Designing a minibinder for a mycobacterial RNase H family protein

The target, an RNase H family protein from an unclassified Mycobacterium: MAPEPPGDVPAMLNGEMSSGVTPTAAPLFVATDGSVRKRIIAGSAWLASSGEYGLDAVRHSTKMHGSAVVLVAEVRAIGAAVRKLCGRDMTIYSDNAAAVELVNRWMDGHDVLPKRYPAYRESGKTPGLVRIRHTIYEHRDQITVHWVKGHSGEPLNEGAHRLARLASRFKLRDGTLNRDEYRCRAEDLADTYSREFNRRRTGDAQLTGGQAPHTTLGIGS

The starting design, a 63-residue minibinder: MSAETRDLAERLRKTFKRLYPDVEITAAEFEEAAAVMDAHKGKSHQEQKEIMHAALLEIVANR

This is the structural model for those sequences.
């Protein structure tokens, strides 16, 4: 059920990739998403309003239940953003309501895990979601996690979606995408969608008289 | 106000300072906002954080 460790894979085949990150005082808006191919290849990605991003994919055991693969992919995306951007204040958006609820339960100190997800591994290593739970609780004061409707036209969400799909495609290992192409496409996606997000905020601010940049939270009031 | 609520309020004061570095909060303003949050101590962590920061912004706006 656990994904294979990447230790024996040459660096050119490792699909985990992220931008460099730069400290900033400004709060970040972060979109996260998951993408599943062939039932067991799960891509996870995040894209911040700064243009910073991360993506990765794992191949799950064929014994893993399909509903768990999707939920795990979404939670891994949120966890990756928090881990990489820890120390920053951020508002995180996900279109997976179950993932958002689970993460909020963790911030409340609940130790729940998805159905049939192991709390321990025979290897002795801590399972991925258990590590993510700890990281999210540790940073609960600095993060806010909200559900957003998928396919709503929000640029950061679309960018995260495209990045997650790119990661799962690279993990197929079908030879259609080499690492240089993978990197270039990820960088282009992050740049394109973060710039569009910021363009919309600047335009909205001009139309609405300079409201704060918390676009999805402020609009629904 | 419970010690748990005070601890949370003090941590959230730090996050508020990072989000609004040009805003100074007096001790009285802090206590007022913390009391507002304490009235909602049965709510989720995220909700209490949002309530605390909204109270601080409202108090500062009404100076």

The site spans target helix residues N104, M107, D108 and R140 to Q142, strand residues I143 to V145, and loop residues P27 and D89. The binder meets it with helix 1 (R11, L12, R18, L19) and helix 3 (H45, Q46, K49). All structures and binding changes here are computed, and none has been confirmed by measurement. Substitutions are always in the binder, and each variant is built on and compared with the best design so far.

Variant 1. T15, in helix 1, only grazes target D89 and D141. Is T15V a tighter or a looser binder? Prediction: tighter, so it is carried forward. Valine settles against target D141. It matches threonine in size but has a methyl for the hydroxyl, which probably suits a partly buried spot.

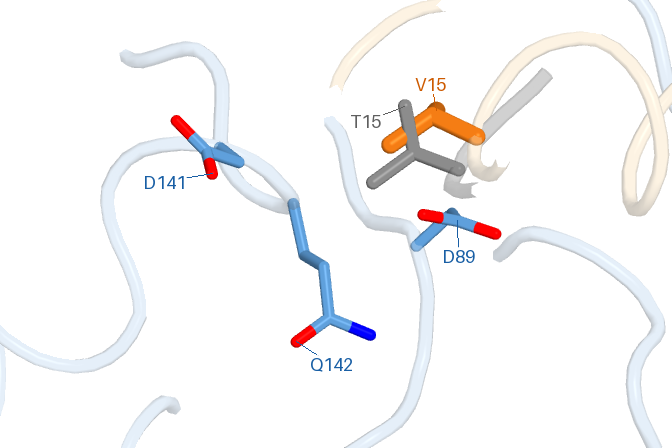
T15V beside target D89, D141 and Q142, with the old side chain gray, the new one orange and target residues blue. Each close-up shows one of several predicted models, with close polar atoms joined by dashes; the description keeps to bonds found in a majority of the models.

Variant 2. V36, in helix 2, has no lasting target contact, while E50, in helix 3, brushes target T144 and H146. Is V36I+E50A positive, negative or null for affinity? Prediction: strongly negative, most likely, and it is dropped. No reliable bound structure emerges, and either substitution could be responsible.

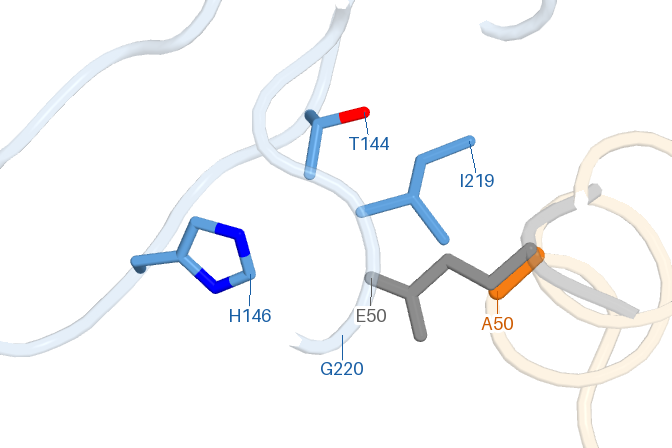
E50A laid onto the earlier design's pose, near target T144, H146, I219 and G220.

Variant 3. E47 and L56, both in helix 3, make no steady contact with the target. Does E47D+L56M reduce affinity? Prediction: no, affinity seems steady, and the best design so far stays. Both replacements are conservative, and neither engages the target.

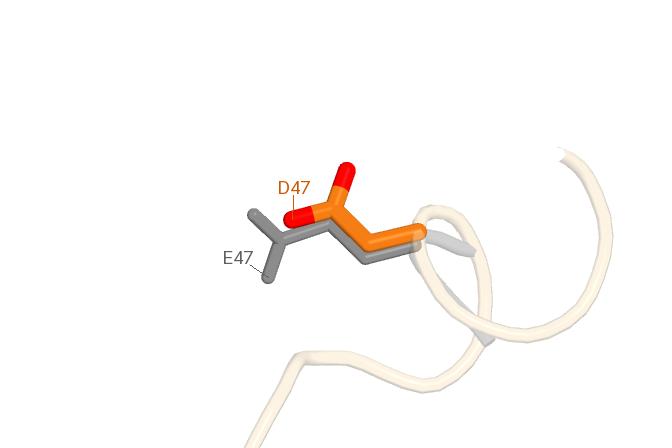
E47D, with no target residue close enough to draw.

Variant 4. E50 lightly touches target T144 and H146. Does E50A alone bind more tightly? Prediction: no, binding is far weaker, and it is discarded. The complex cannot be modelled with confidence. This substitution is enough to account for variant 2, although such faint contacts hardly explain so large a loss.

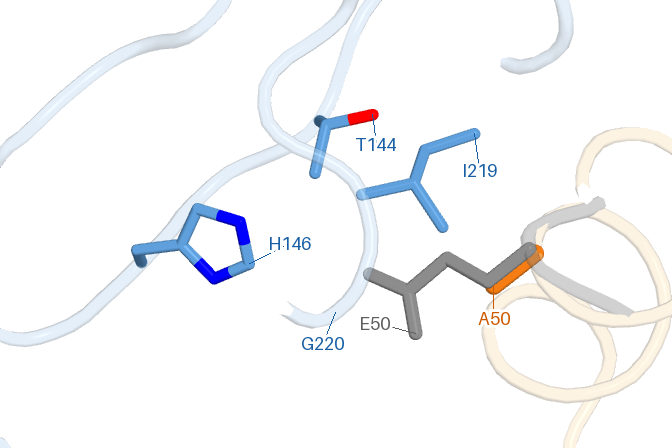
E50A overlaid on the earlier pose, with target T144, H146, I219 and G220.

Variant 5. A39, in helix 2, and E47 both lack stable target contacts. Does A39E+E47D deserve priority among binders to make? Prediction: no particular reason; binding is about the same, and it is not kept. The new acidic side chains also stay clear of the target, which probably explains the indifference.

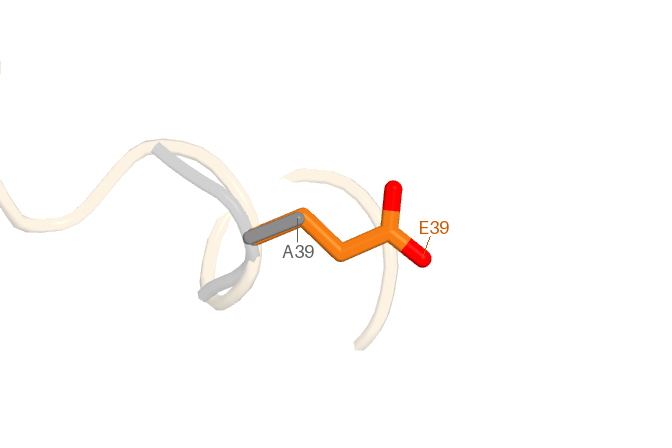
A39E, with no target residue within drawing range.

Variant 6. E50 skims target T144 and H146, and H53, a turn further along helix 3, has no regular target contact. Is E50A+H53F tighter or looser? Prediction: much looser, and it is set aside. The binder's placement is again uncertain, so the added phenyl ring evidently does not rescue E50A in this design.

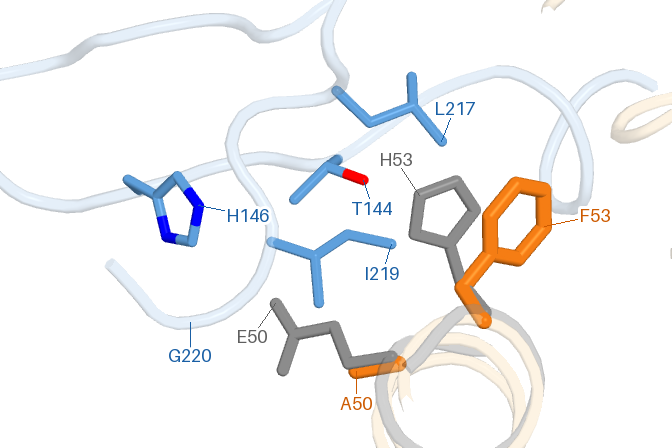
E50A+H53F placed on the earlier pose, near target T144, H146, L217, I219 and G220.

Variant 7. K49, in helix 3, rests against target D141 and hydrogen-bonds to T144 and the backbone of R140, D141 and I143. How does K49Q rate for affinity? Prediction: very negative, most likely, so lysine stays. No dependable pose is found. Backbone carbonyls at the end of a helix welcome a positive charge, which the shorter, neutral glutamine cannot supply.

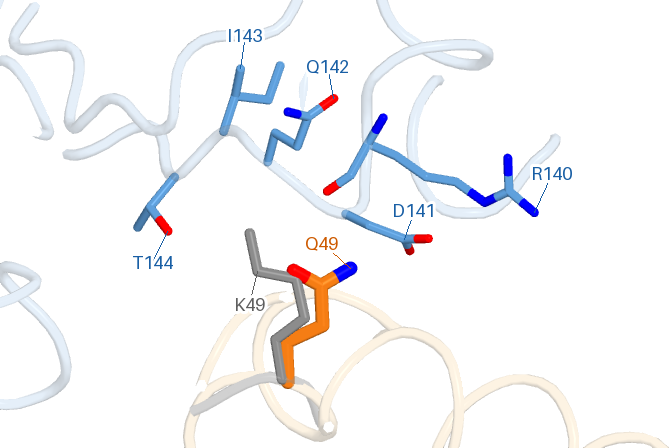
K49Q laid onto the earlier pose, beside target R140 to T144.

Variant 8. R11, in helix 1, lies against target D141 and forms a salt bridge with it, close to the like charge of target R140. Does R11K reduce affinity? Prediction: yes, it seems to fall sharply, and arginine stays. The model finds no convincing complex. Lysine keeps the charge, so arginine's reach and flat, hydrogen-bonding guanidinium group probably matter.

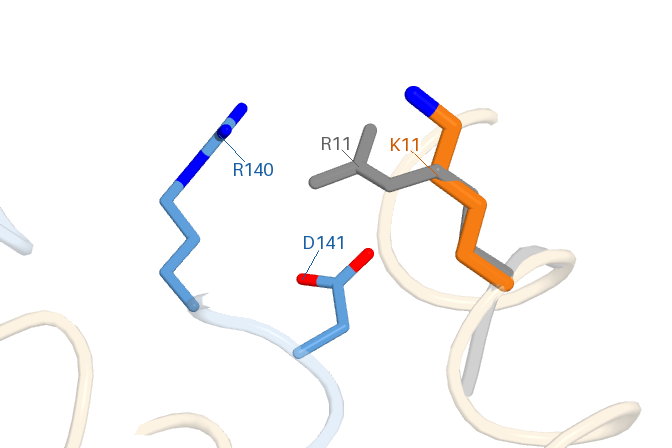
R11K superimposed on the earlier pose, with target R140 and D141.

Variant 9. L8, in helix 1, just reaches target D141. H45, in helix 3, leans on target R140 and hydrogen-bonds to its backbone and to D141, while its own backbone bonds to target D108. Does L8K+H45F bind more tightly? Prediction: yes, and both are carried forward. K8 has no steady target contact. F45 keeps the backbone bond and nestles against target M107, D108, R140 and D141. Broader packing may offset the loss of histidine's side-chain bonds, of binder K49's bonds to target T144 and the D141 backbone, and of binder L19's contact with target D89. Neither substitution can be credited alone.

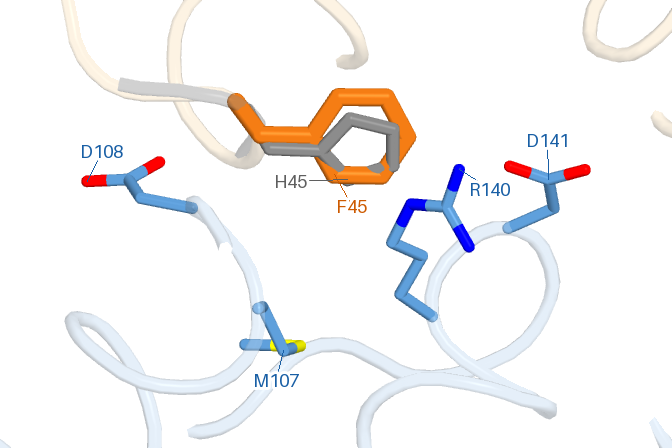
H45F among target M107, D108, R140 and D141.

Variant 10. R11 makes the salt bridge to target D141, and F45 sits against target M107, D108, R140 and D141. Should R11V+F45Y be prioritized? Prediction: no, binding falls steeply, and it is dropped. No trustworthy pose results. Valine cannot form the salt bridge, a plausible cause given variant 8, though tyrosine's hydroxyl may also fit poorly.

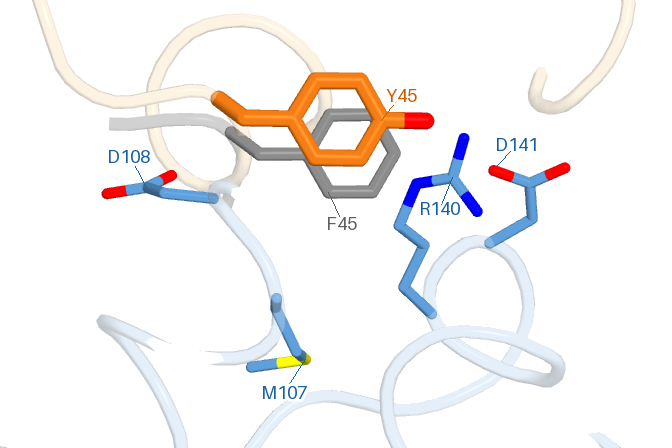
F45Y laid onto the earlier pose, among target M107, D108, R140 and D141.

Variant 11. L12, in helix 1, now only grazes target D141; F45 contacts target M107, D108, R140 and D141; and E47 makes no steady contact. Is L12F+F45H+E47D tighter or looser? Prediction: tighter, and all three are kept. F12 presses on target D141, H45 again hydrogen-bonds to it, and D47 stays out of the interface. Binder K49 regains its bonds to target T144 and the D141 backbone, but loses its packing against D141 and its bond to the R140 backbone. Binder R18 leaves target Q142. The larger residue at 12 and the restored bonds could both contribute.

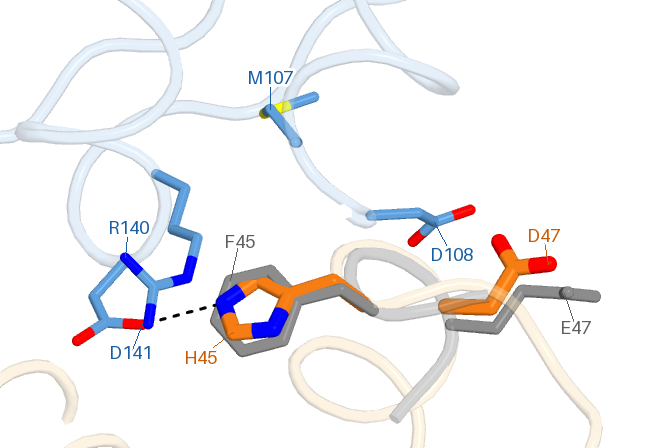
F45H+E47D, shown with target M107, D108, R140 and D141.

Variant 12. F12 lies against target D141. Is F12M positive, negative or null? Prediction: markedly negative, most likely, so phenylalanine stays. Methionine still touches target D141, and neighboring contacts shift, with binder K49 losing its bond to that residue's backbone while other contacts form. The contacts do not explain the size of the drop, but a rigid ring may support the interface better than a flexible chain.

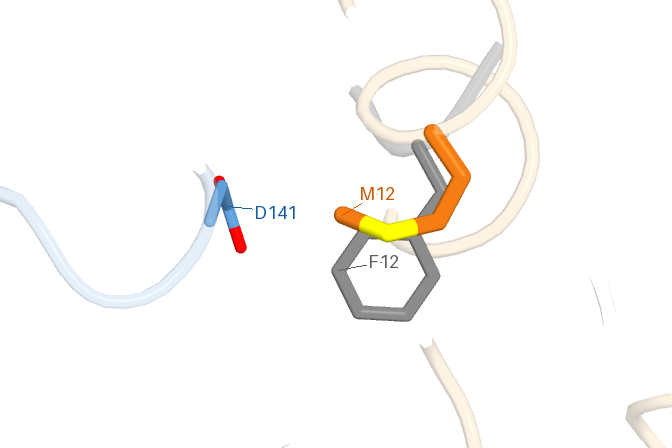
F12M next to target D141.

Variant 13. E50 now hydrogen-bonds to target H146, while E58, in helix 3, has no lasting target contact. Does E50A+E58A reduce affinity? Prediction: no, affinity seems to increase, and both are carried forward. Neither alanine engages the target, and binder Q46 loses contact with target M107, so contacts do not explain the gain. Less negative charge may help beside this acidic site. Since E50A fared badly before, its effect apparently depends on E58A or on the substitutions adopted since.

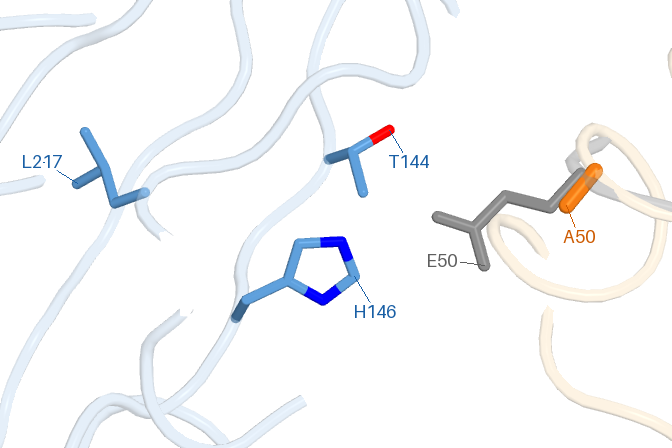
E50A near target T144, H146 and L217.

Variant 14. K49 hydrogen-bonds to target T144 and the backbone of D141 and I143. Does K49R bind more tightly? Prediction: no, binding is weaker, and lysine is retained. Arginine keeps those bonds, reaches the target R140 backbone and packs against D141. Extra contacts need not help: the bulkier group may fit this niche less comfortably than lysine's compact tip.

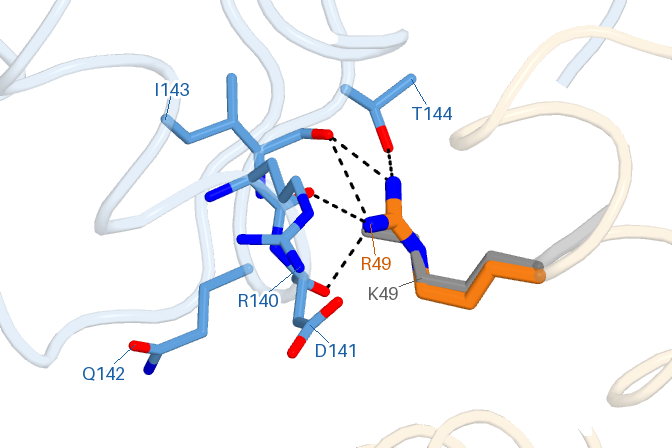
K49R beside target R140 to T144.

Variant 15. V15 rests against target D141, while A34, in helix 2, and K43, in a loop, have no steady target contact. Is V15T+A34V+K43R worth prioritizing? Prediction: no, binding falls a long way, and it is discarded. T15 hydrogen-bonds to the target D141 backbone, and V34 and R43 remain uninvolved. The result agrees with variant 1 in favoring a nonpolar residue at 15, although the other substitutions may share the blame.

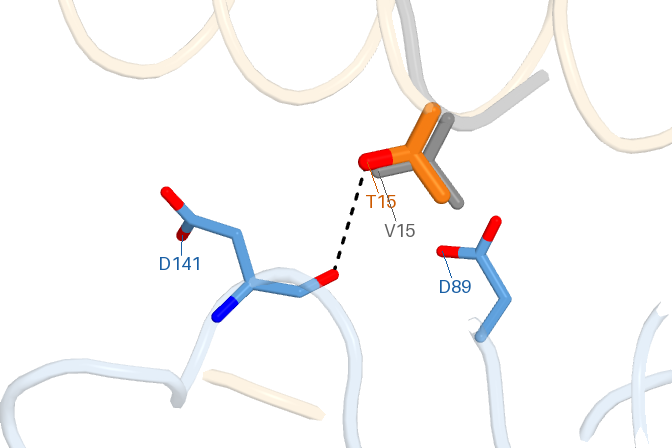
V15T near target D89 and D141.

Variant 16. R11 pairs with target D141, and K49 bonds to target T144 and the backbone of D141 and I143. Is R11K+K49Y tighter or looser? Prediction: far looser, and it is not kept. The bound arrangement cannot be established. R11K was already damaging alone, and a bulky, uncharged tyrosine probably cannot stand in for K49.

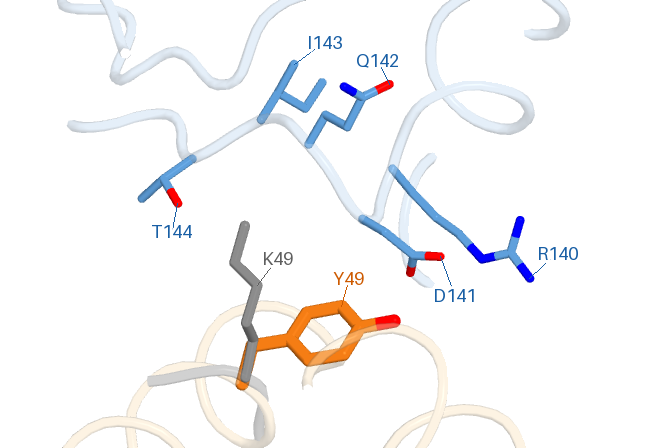
K49Y overlaid on the earlier pose, beside target R140 to T144.

The best design overall is variant 13, which differs from the start by L8K+L12F+T15V+E47D+E50A+E58A. It has a confidently modelled interface and is predicted to bind far better than the starting design.

Its sequence: MSAETRDKAERFRKVFKRLYPDVEITAAEFEEAAAVMDAHKGKSHQDQKAIMHAALLAIVANR

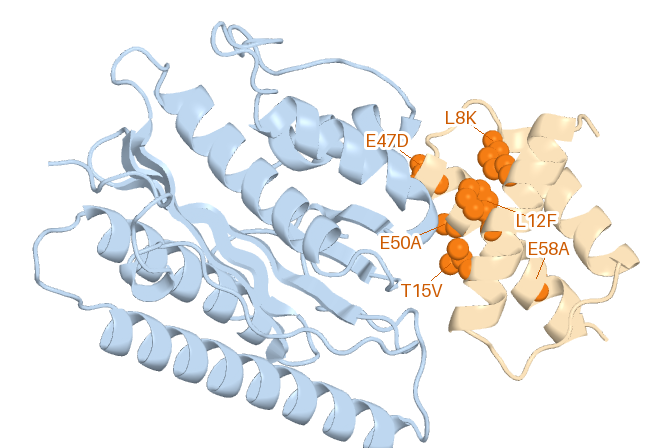
The whole final complex, with the target pale blue, the binder pale orange and side chains that differ from the start as orange spheres.

The predictions favor a binder that surrounds target D141. From helix 1, that means arginine at 11 for the salt bridge, with phenylalanine at 12 and valine at 15 for nonpolar packing. From helix 3, it means lysine at 49, bonding to target T144 and the nearby backbone, and a ring at 45, where histidine bonds to D141 and phenylalanine also appears workable.

At the edges, binder R18 pairs with target D89, L19 covers target P27, and Q46 touches target T144 and bonds to N104 and the V145 backbone. These positions were never varied, so their preferences are untested.

The predictions argue against replacing binder R11 or K49, even with the same charge, and against methionine at 12 or threonine at 15. The changes tried at 39, 47 and 56 appear to matter little. Alanine at 50 is favored only alongside E58A in the later design, so it should not be transferred on its own.